A binder for this site on a cadherin domain-containing protein from olive (Olea europaea subsp. europaea) faces two kinds of chemistry. A helix offers greasy leucine, valine and methionine side chains, while charged and polar groups lie among them and in the nearby loops. Burying the first kind is usually favorable, but burying the second costs energy unless something replaces the lost water.

The target sequence is: MGLIHVCLLNGSQVSLVLIDRSCGYLRFVDTVMKEFSFDPAKVAVTMKYVLNSDLPPITIKSDENVLSYMVLKDMSHDPAKYPIRIEVTTADIEKQPIALSIDVQSNEHGFH

The starting antibody Fv is: VH: EVKLLESGPGLVAPSESLSITCTISGFSITSYSFSWIRQPPGKGLEWLGVITARGTTYFNSLFKSRLSITRDNSKSQVFLEMDSLQTDDTAMYYCAKVYLETLTFYWGQGTSVTVSS VL: EIVMTQSPKFMSTSIGDRVNITCKATQNNTLAITWYQQKPGQSPQALIFLNSRRDTGVPARFTGSGSGTDFTLTINNVKSEDLADYFCLQFLFLHLTFGSGTKLEIK

Modelled complex:
Amino acid sequence: MGLIHVCLLNGSQVSLVLIDRSCGYLRFVDTVMKEFSFDPAKVAVTMKYVLNSDLPPITIKSDENVLSYMVLKDMSHDPAKYPIRIEVTTADIEKQPIALSIDVQSNEHGFH
Amino acid sequence: EVKLLESGPGLVAPSESLSITCTISGFSITSYSFSWIRQPPGKGLEWLGVITARGTTYFNSLFKSRLSITRDNSKSQVFLEMDSLQTDDTAMYYCAKVYLETLTFYWGQGTSVTVSS
Amino acid sequence: EIVMTQSPKFMSTSIGDRVNITCKATQNNTLAITWYQQKPGQSPQALIFLNSRRDTGVPARFTGSGSGTDFTLTINNVKSEDLADYFCLQFLFLHLTFGSGTKLEIK
């Protein structure tokens, strides 16, 4: 249907996954969390890729950023091209109990 | 030499459909994406949409309901269809090869389309 | 909803002058800017891509600069052959947006 190969880099770990081209940001983050067995209550991820060495790395932080990345991948032939580098950080000091719904008011008490 | 040559009807009556063919020579198109762009007289450029090497299409939302983009790799051709033309659809229509590494277009010569009764 | 505001709309200049043409994005999420030159009766030709890199064969007097929301094409030592319309193009994949254009006239 609308699946795109996405290469994920977590340090020395490499994973090639299939993600629906219509995937939103929160679902994309959830996919990454599950792939590397991250606990979203304890960590946050930052996702970056290099389009061209003449540009700084591009950060994926919104639905529009995911869509832009998926279009780029769809226009490319190599399923491993434009790998996403995963950067993991400890969750914010204001962390909340685990809430996986997008209708959670995360801008006050959660993290993304 | 790489060439993109657009061929269209020239004149279209209002409410009718537009069909433009982009014929590509100088390379195999199977690995490349192509965009359609138009330029109304004396005005700026408007991106219409793109077809990927795999045949997936993405459209400018302003035109999405009226557009179809298809390709025939064996004939080295890309096609634009636009429905329900009105006089403000009068423009120069371009096909363009997408260069992903540089985020730029290589433009065809363009074909003029006039919508008039 | 993403707009590229290009200015000036028209510019009249003399041979040897320095010209600045600007594009401003409404959001700070632009991947890259490409600058195009369109001479009368011709299709657009790339000048600058990836914000600041000149295309093959483009004279060094054309330079691109800027980041974030503000981007500039500079033409140093303007020549008569620079009579053209100039456009920026913003790449955000599904939001490919051209600037409104600048007509450069030579006195």

All structures and binding effects here are computed, not measured, and may be mistaken. Binder residues carry a VH or VL label and are numbered sequentially along each chain; unlabeled residues belong to the target. Each mutant is built on the best design so far, called the template.

## Mutant 1: VH 31, VL 95

Grafting S to D at VH position 31 and H to S at VL position 95 onto the starting design leaves its predicted grip about the same. VH S31 rests against the target's H77 and hydrogen bonds to it through the backbone, whereas aspartate only brushes it. VL 95 grazes E64 either way. A new bond from VH R54 to the D74 backbone may offset the loss. Neither mutation is kept.

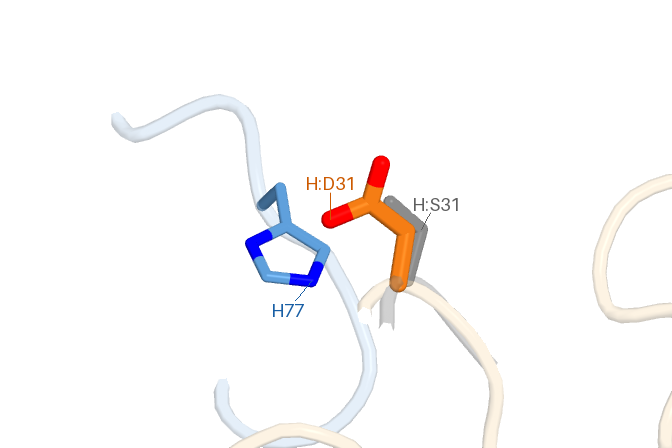
S to D at VH position 31 beside H77, with the old side chain gray, the new one orange and the target blue. Each close-up shows one of several predicted models, with close polar atoms joined by dashes; a bond that most other predictions lack is treated as absent in the text.

## Mutant 2: VH 50 and 58, VL 94

V to A at VH position 50, Y to H at VH position 58 and L to F at VL position 94: predicted binding is down against the template. VH Y58 hydrogen bonds to R21 and D74, while histidine retains only the packing against V71. Contacts at the other two positions hold, making the lost bonds the likeliest cause. The template stays.

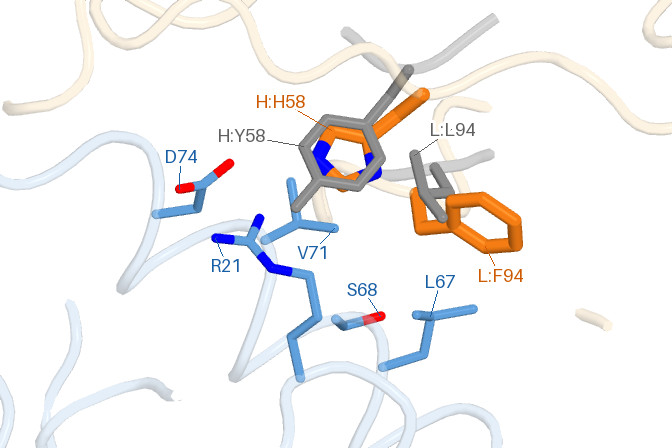
Y to H at VH position 58 and L to F at VL position 94, with R21, L67, V71 and D74.

## Mutant 3: VH 33

Following S to N at VH position 33, predicted binding is enhanced. Serine hardly reaches M75, but the longer asparagine lies against it and hydrogen bonds to its backbone. That apparently outweighs losing the bond between VH S31 and H77. This mutant becomes the template.

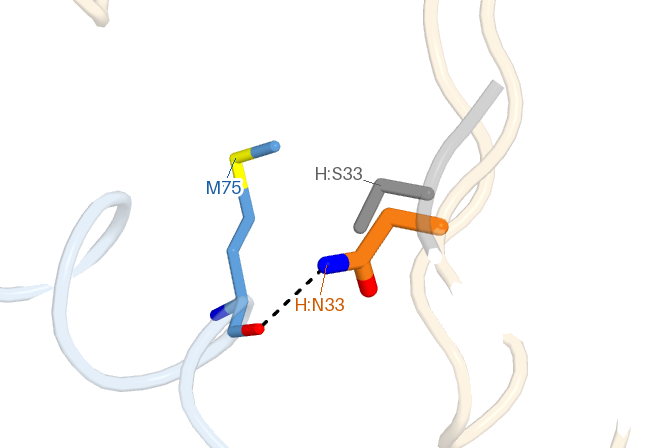
S to N at VH position 33, beside M75.

## Mutant 4: VH 52 and 54, VL 93

Adding T to V at VH position 52, R to P at VH position 54 and F to H at VL position 93 leaves the modelled grip essentially unchanged. Valine keeps threonine's M75 contact and adds D74, while proline skims H77 where arginine has no steady partner. Histidine gives up phenylalanine's packing against S68, V71, L72 and M75. New contacts from VL L92 to I58 and from VL L94 to S68 may compensate. None of the three is kept.

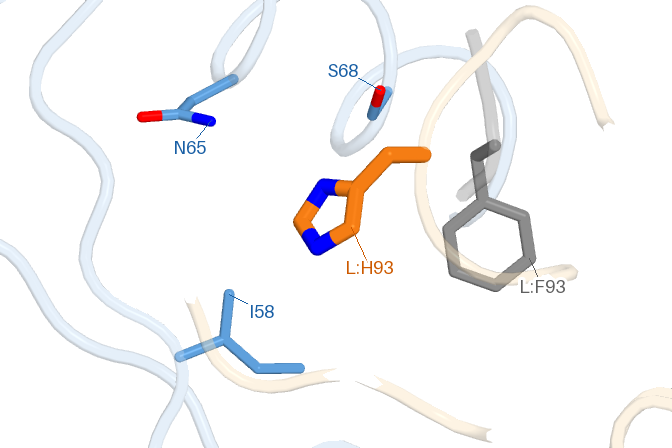
F to H at VL position 93 near I58, N65 and S68, with the old binder laid onto the new pose.

## Mutant 5: VH 50 and 100, VL 53

V to S at VH position 50, L to F at VH position 100 and R to K at VL position 53: predicted binding is sharply down. Serine grazes M75 as valine does, phenylalanine adds Y82 to leucine's contacts, and lysine preserves the salt bridge to D54. VH V98 loses touch with M75, but the contacts do not explain so large a drop. The template stays.

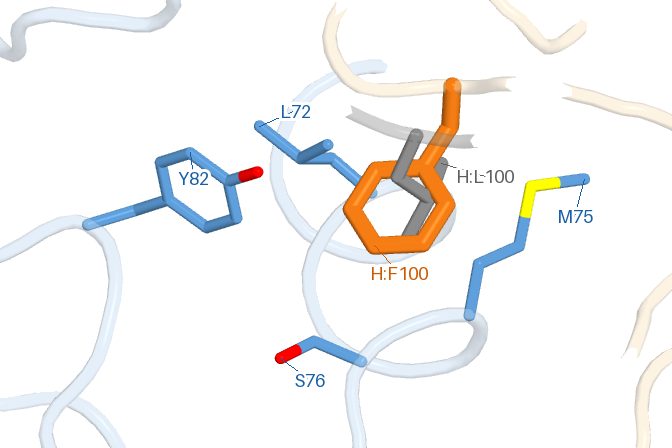
L to F at VH position 100, among L72, M75, S76 and Y82.

## Mutant 6: VH 33

Following N to T at VH position 33, computed binding is reduced. Threonine loses both the packing against M75 and the bond to its backbone, and VH V98 also parts from M75. Like serine, threonine is probably too short to place a polar group where the amide reaches. Asparagine stays.

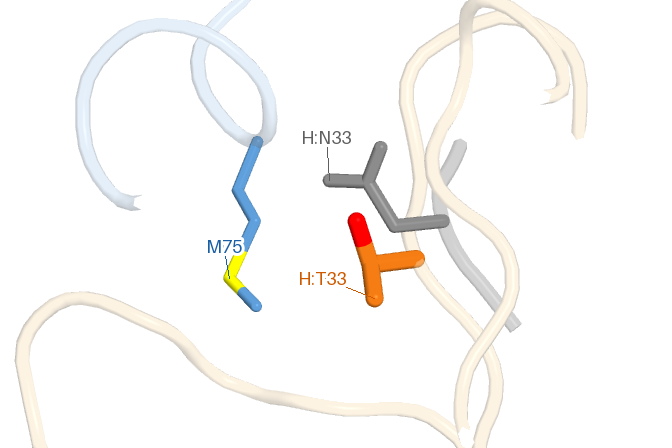
N to T at VH position 33, beside M75.

## Mutant 7: VL 30 and 94

Grafting T to G at VL position 30 and L to P at VL position 94 onto the template improves its predicted grip. Glycine comes just within reach of L55 and I58, and proline takes over leucine's contact with L67. Elsewhere, VH S31 regains its H77 bond and VL L92 meets S68, though VL F93 leaves L72. Glycine frees a backbone and proline restrains it, so loop shape may be responsible, but neither is tested alone. Both carry forward.

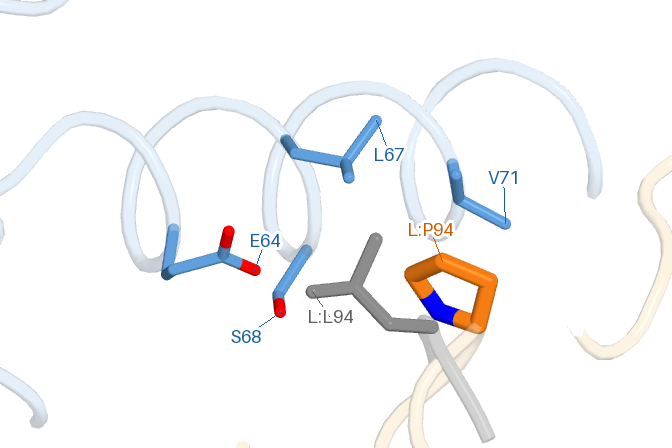
L to P at VL position 94, with E64, L67, S68 and V71.

## Mutant 8: VH 58 and 100, VL 50

Y to I at VH position 58, L to I at VH position 100 and L to V at VL position 50: modelled binding is down. VH I58 still touches V71 but cannot hydrogen bond to R21 or D74. VH I100 loses S76, while VL V50 adds D54. New D74 contacts from VH T52 and VH R54 seem insufficient to replace the tyrosine, and the template stands.

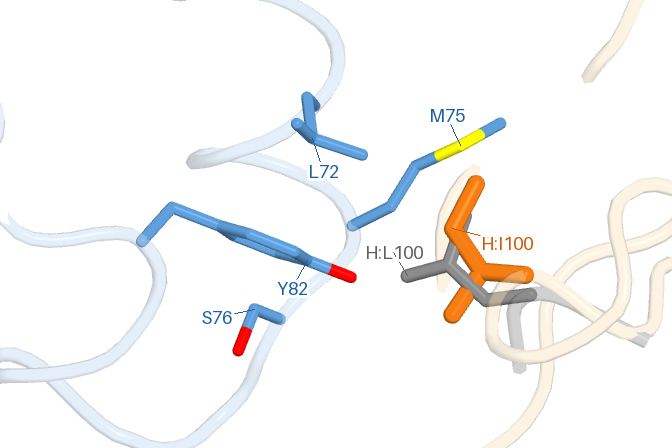
L to I at VH position 100, with L72, M75, S76 and Y82.

## Mutant 9: VH 103, VL 93

Following L to F at VH position 103 and F to L at VL position 93, predicted binding is about the same. The new VH ring reaches L72 as well as L51. The VL leucine preserves the packing against V71 and M75 and the backbone bond to S68, suggesting that this job does not require an aromatic ring. Neither mutation is kept.

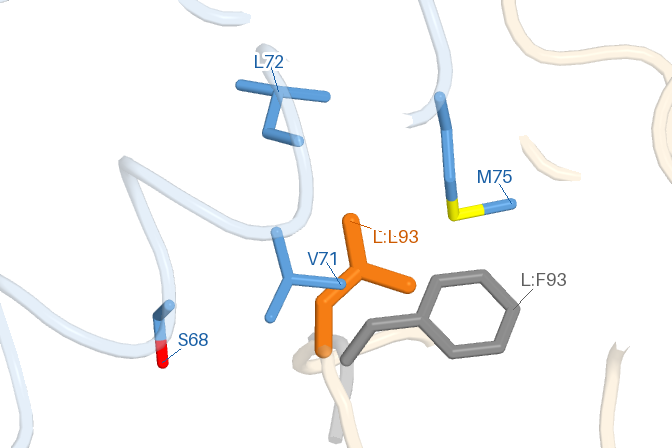
F to L at VL position 93, with S68, V71, L72 and M75.

## Mutant 10: VH 58, VL 50

Putting Y to F at VH position 58 and L to R at VL position 50 into the template loosens its predicted grip. Arginine keeps leucine's contacts and adds a salt bridge to D54. Phenylalanine, lacking only tyrosine's hydroxyl, holds V71 but loses the bonds to R21 and D74, although VH T52 and VH T56 now bond to D74. The missing hydroxyl is the natural suspect, but arginine could carry its own cost. Both are discarded.

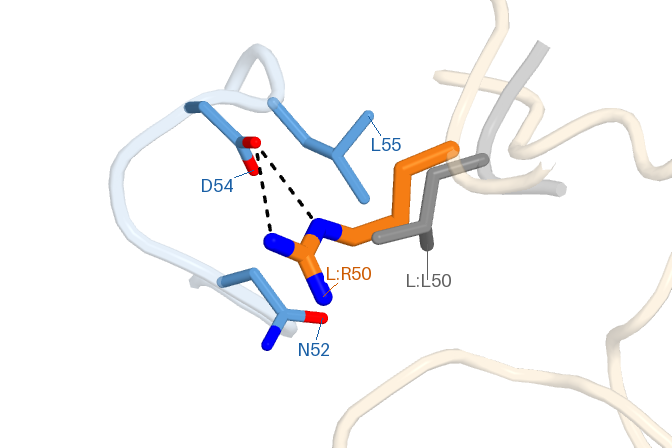
L to R at VL position 50, with N52, D54 and L55.

## Mutant 11: VH 53

A to N at VH position 53: computed binding is roughly flat against the template. Alanine only skims H77, whereas asparagine settles against it and bonds to the M75 backbone. VH T56 also gains a bond to D74, but VH Y58 loses its bond to R21, so gains and losses may cancel. The template is unchanged.

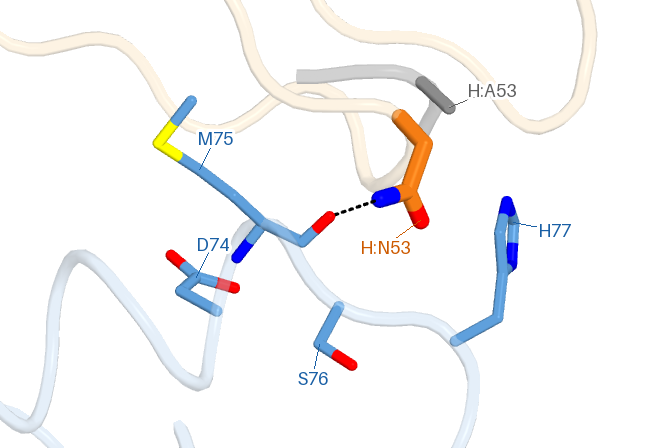
A to N at VH position 53, with D74, M75, S76 and H77.

## Mutant 12: VH 33 and 52, VL 93

Following N to Y at VH position 33, T to A at VH position 52 and F to Y at VL position 93, predicted binding is greatly reduced. All three original residues touch M75. The mutant cannot be placed reliably on the target, so its contacts are unknown. Crowding by tyrosine at VH 33 is one possible cause. The template stays.

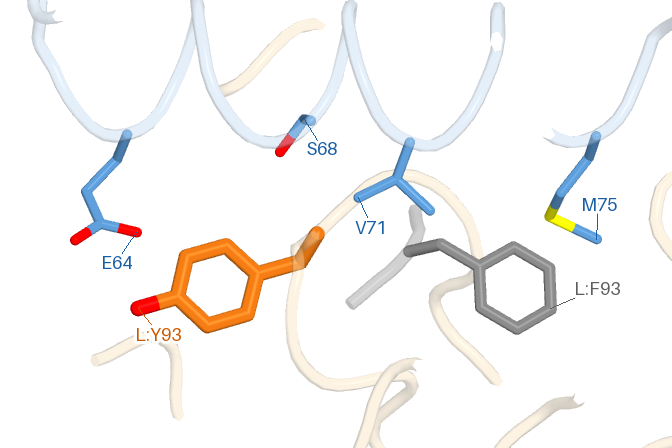
F to Y at VL position 93 near E64, S68, V71 and M75, with the mutant laid onto the template's pose.

## Mutant 13: VH 53 and 56, VL 31

Grafting A to N at VH position 53, T to N at VH position 56 and L to K at VL position 31 onto the template tightens its predicted grip. VH N53 bonds to the backbones of D74 and M75, which alanine's side chain cannot do. Where threonine simply touches D74, VH N56 bonds to it and reaches R21, and VH T52 gains a D74 bond too. VL 31 remains at the fringe of L55.

Since VH N53 alone makes little difference, the benefit may come from the wider polar network, though the lysine cannot be ruled out. All three enter the template.

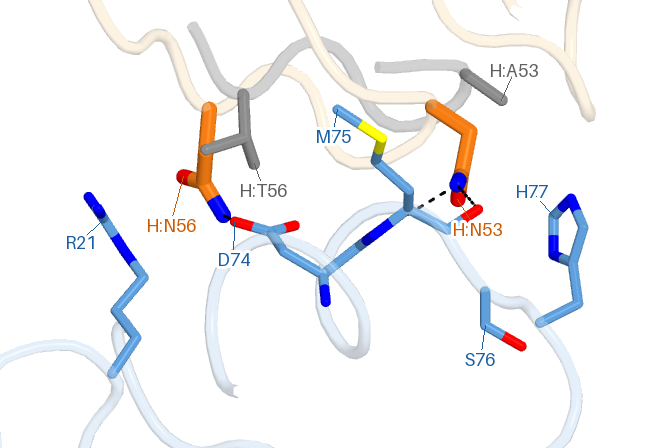
T to N at VH position 56 and A to N at VH position 53, with R21, D74, M75 and H77.

## Mutant 14: VL 53

R to K at VL position 53: predicted binding is about level with the template. Lysine keeps the salt bridge to D54 and adds some packing there, so either positive side chain seems to serve. This also hints that the drop in mutant 5 involves its VH mutations. Arginine stays.

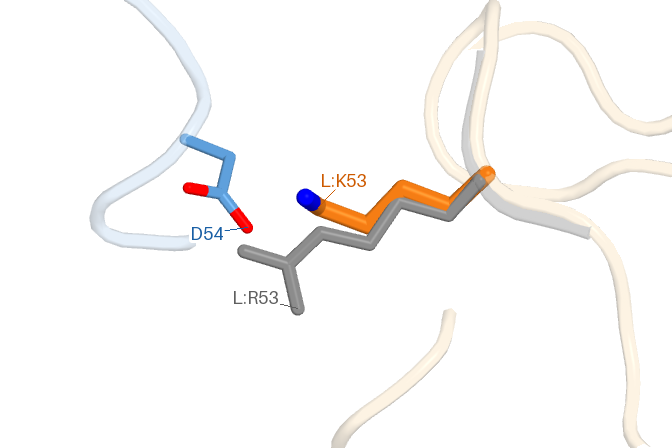
R to K at VL position 53, beside D54.

## Mutant 15: VH 52

Following T to K at VH position 52, modelled binding falls steeply. Lysine forms a salt bridge with D74 but gives up threonine's contact with M75. Next door, VH N53 loses its bond to the M75 backbone, and VH R54 loses its packing and backbone bond at D74. The long side chain probably disturbs a closely fitted loop, costing more than the charge pair earns. Threonine stays.

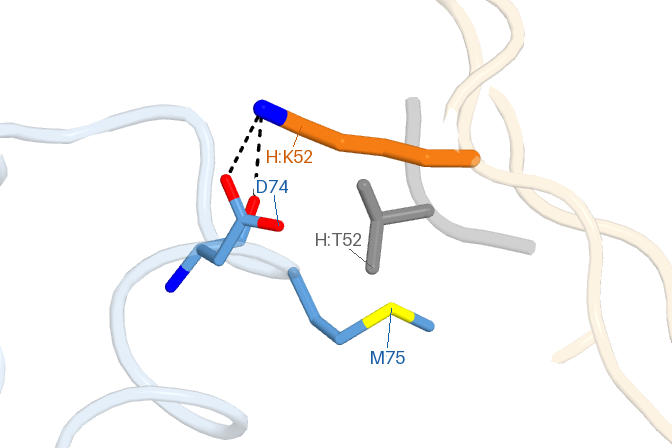
T to K at VH position 52, with D74 and M75.

## Mutant 16: VH 31 and 58

Adding S to I at VH position 31 and Y to D at VH position 58 greatly loosens the predicted grip. Isoleucine sits more firmly against H77 than serine does. Aspartate makes a salt bridge to R21 but abandons V71 and D74, and its charge may be unwelcome near D74. Neither mutation is kept.

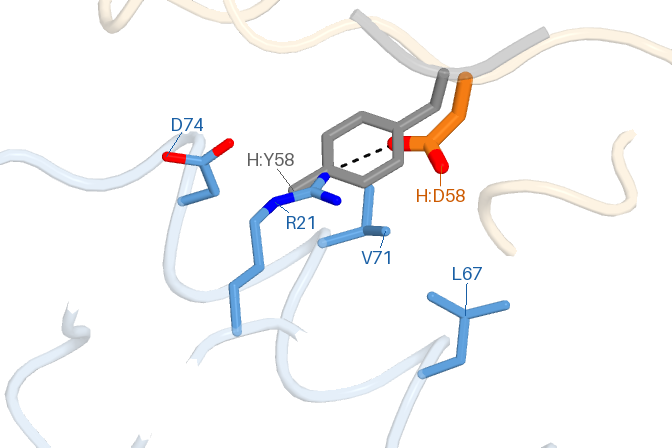
Y to D at VH position 58, with R21, L67, V71 and D74.

## What this target wants

The best design is mutant 13, predicted to bind far better than the start. Its mutations give it VH N33, VH N53, VH N56, VL G30, VL K31 and VL P94.

Its sequence is: VH: EVKLLESGPGLVAPSESLSITCTISGFSITSYNFSWIRQPPGKGLEWLGVITNRGNTYFNSLFKSRLSITRDNSKSQVFLEMDSLQTDDTAMYYCAKVYLETLTFYWGQGTSVTVSS VL: EIVMTQSPKFMSTSIGDRVNITCKATQNNGKAITWYQQKPGQSPQALIFLNSRRDTGVPARFTGSGSGTDFTLTINNVKSEDLADYFCLQFLFPHLTFGSGTKLEIK

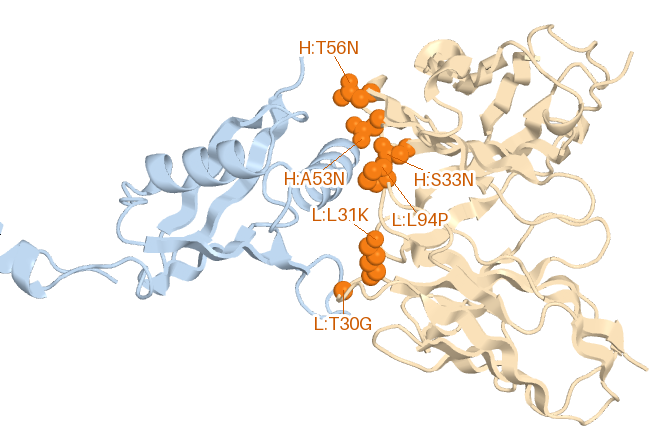
The final complex, with the target pale blue, the binder pale orange and side chains that differ from the start as orange spheres.

The predictions favor neutral hydrogen bonding side chains around the target's D74 and M75. Asparagine at VH 33 has the cleanest support, beating both serine and threonine in single mutations. Compact threonine suits VH 52, and asparagines at VH 53 and VH 56 belong to a favorable combination. Tyrosine at VH 58 links R21 and D74 while covering V71. Every mutant replacing it fares worse, although each also changes something else.

Around this center, the models favor hydrophobic contacts: VH L100 on M75, VH L103 on L51, VL L50 on L55, and phenylalanine or leucine at VL 93 on V71 and M75. VL P94 covers L67 and is favored together with VL G30. Salt bridges join VH E101 to K81, and arginine or lysine at VL 53 to D54.

The predictions argue against shortening VH N33, replacing VH Y58 or putting lysine at VH 52. They also discourage trading fitted hydrogen bonds for a new salt bridge, since each mutant that makes this trade is expected to bind more weakly.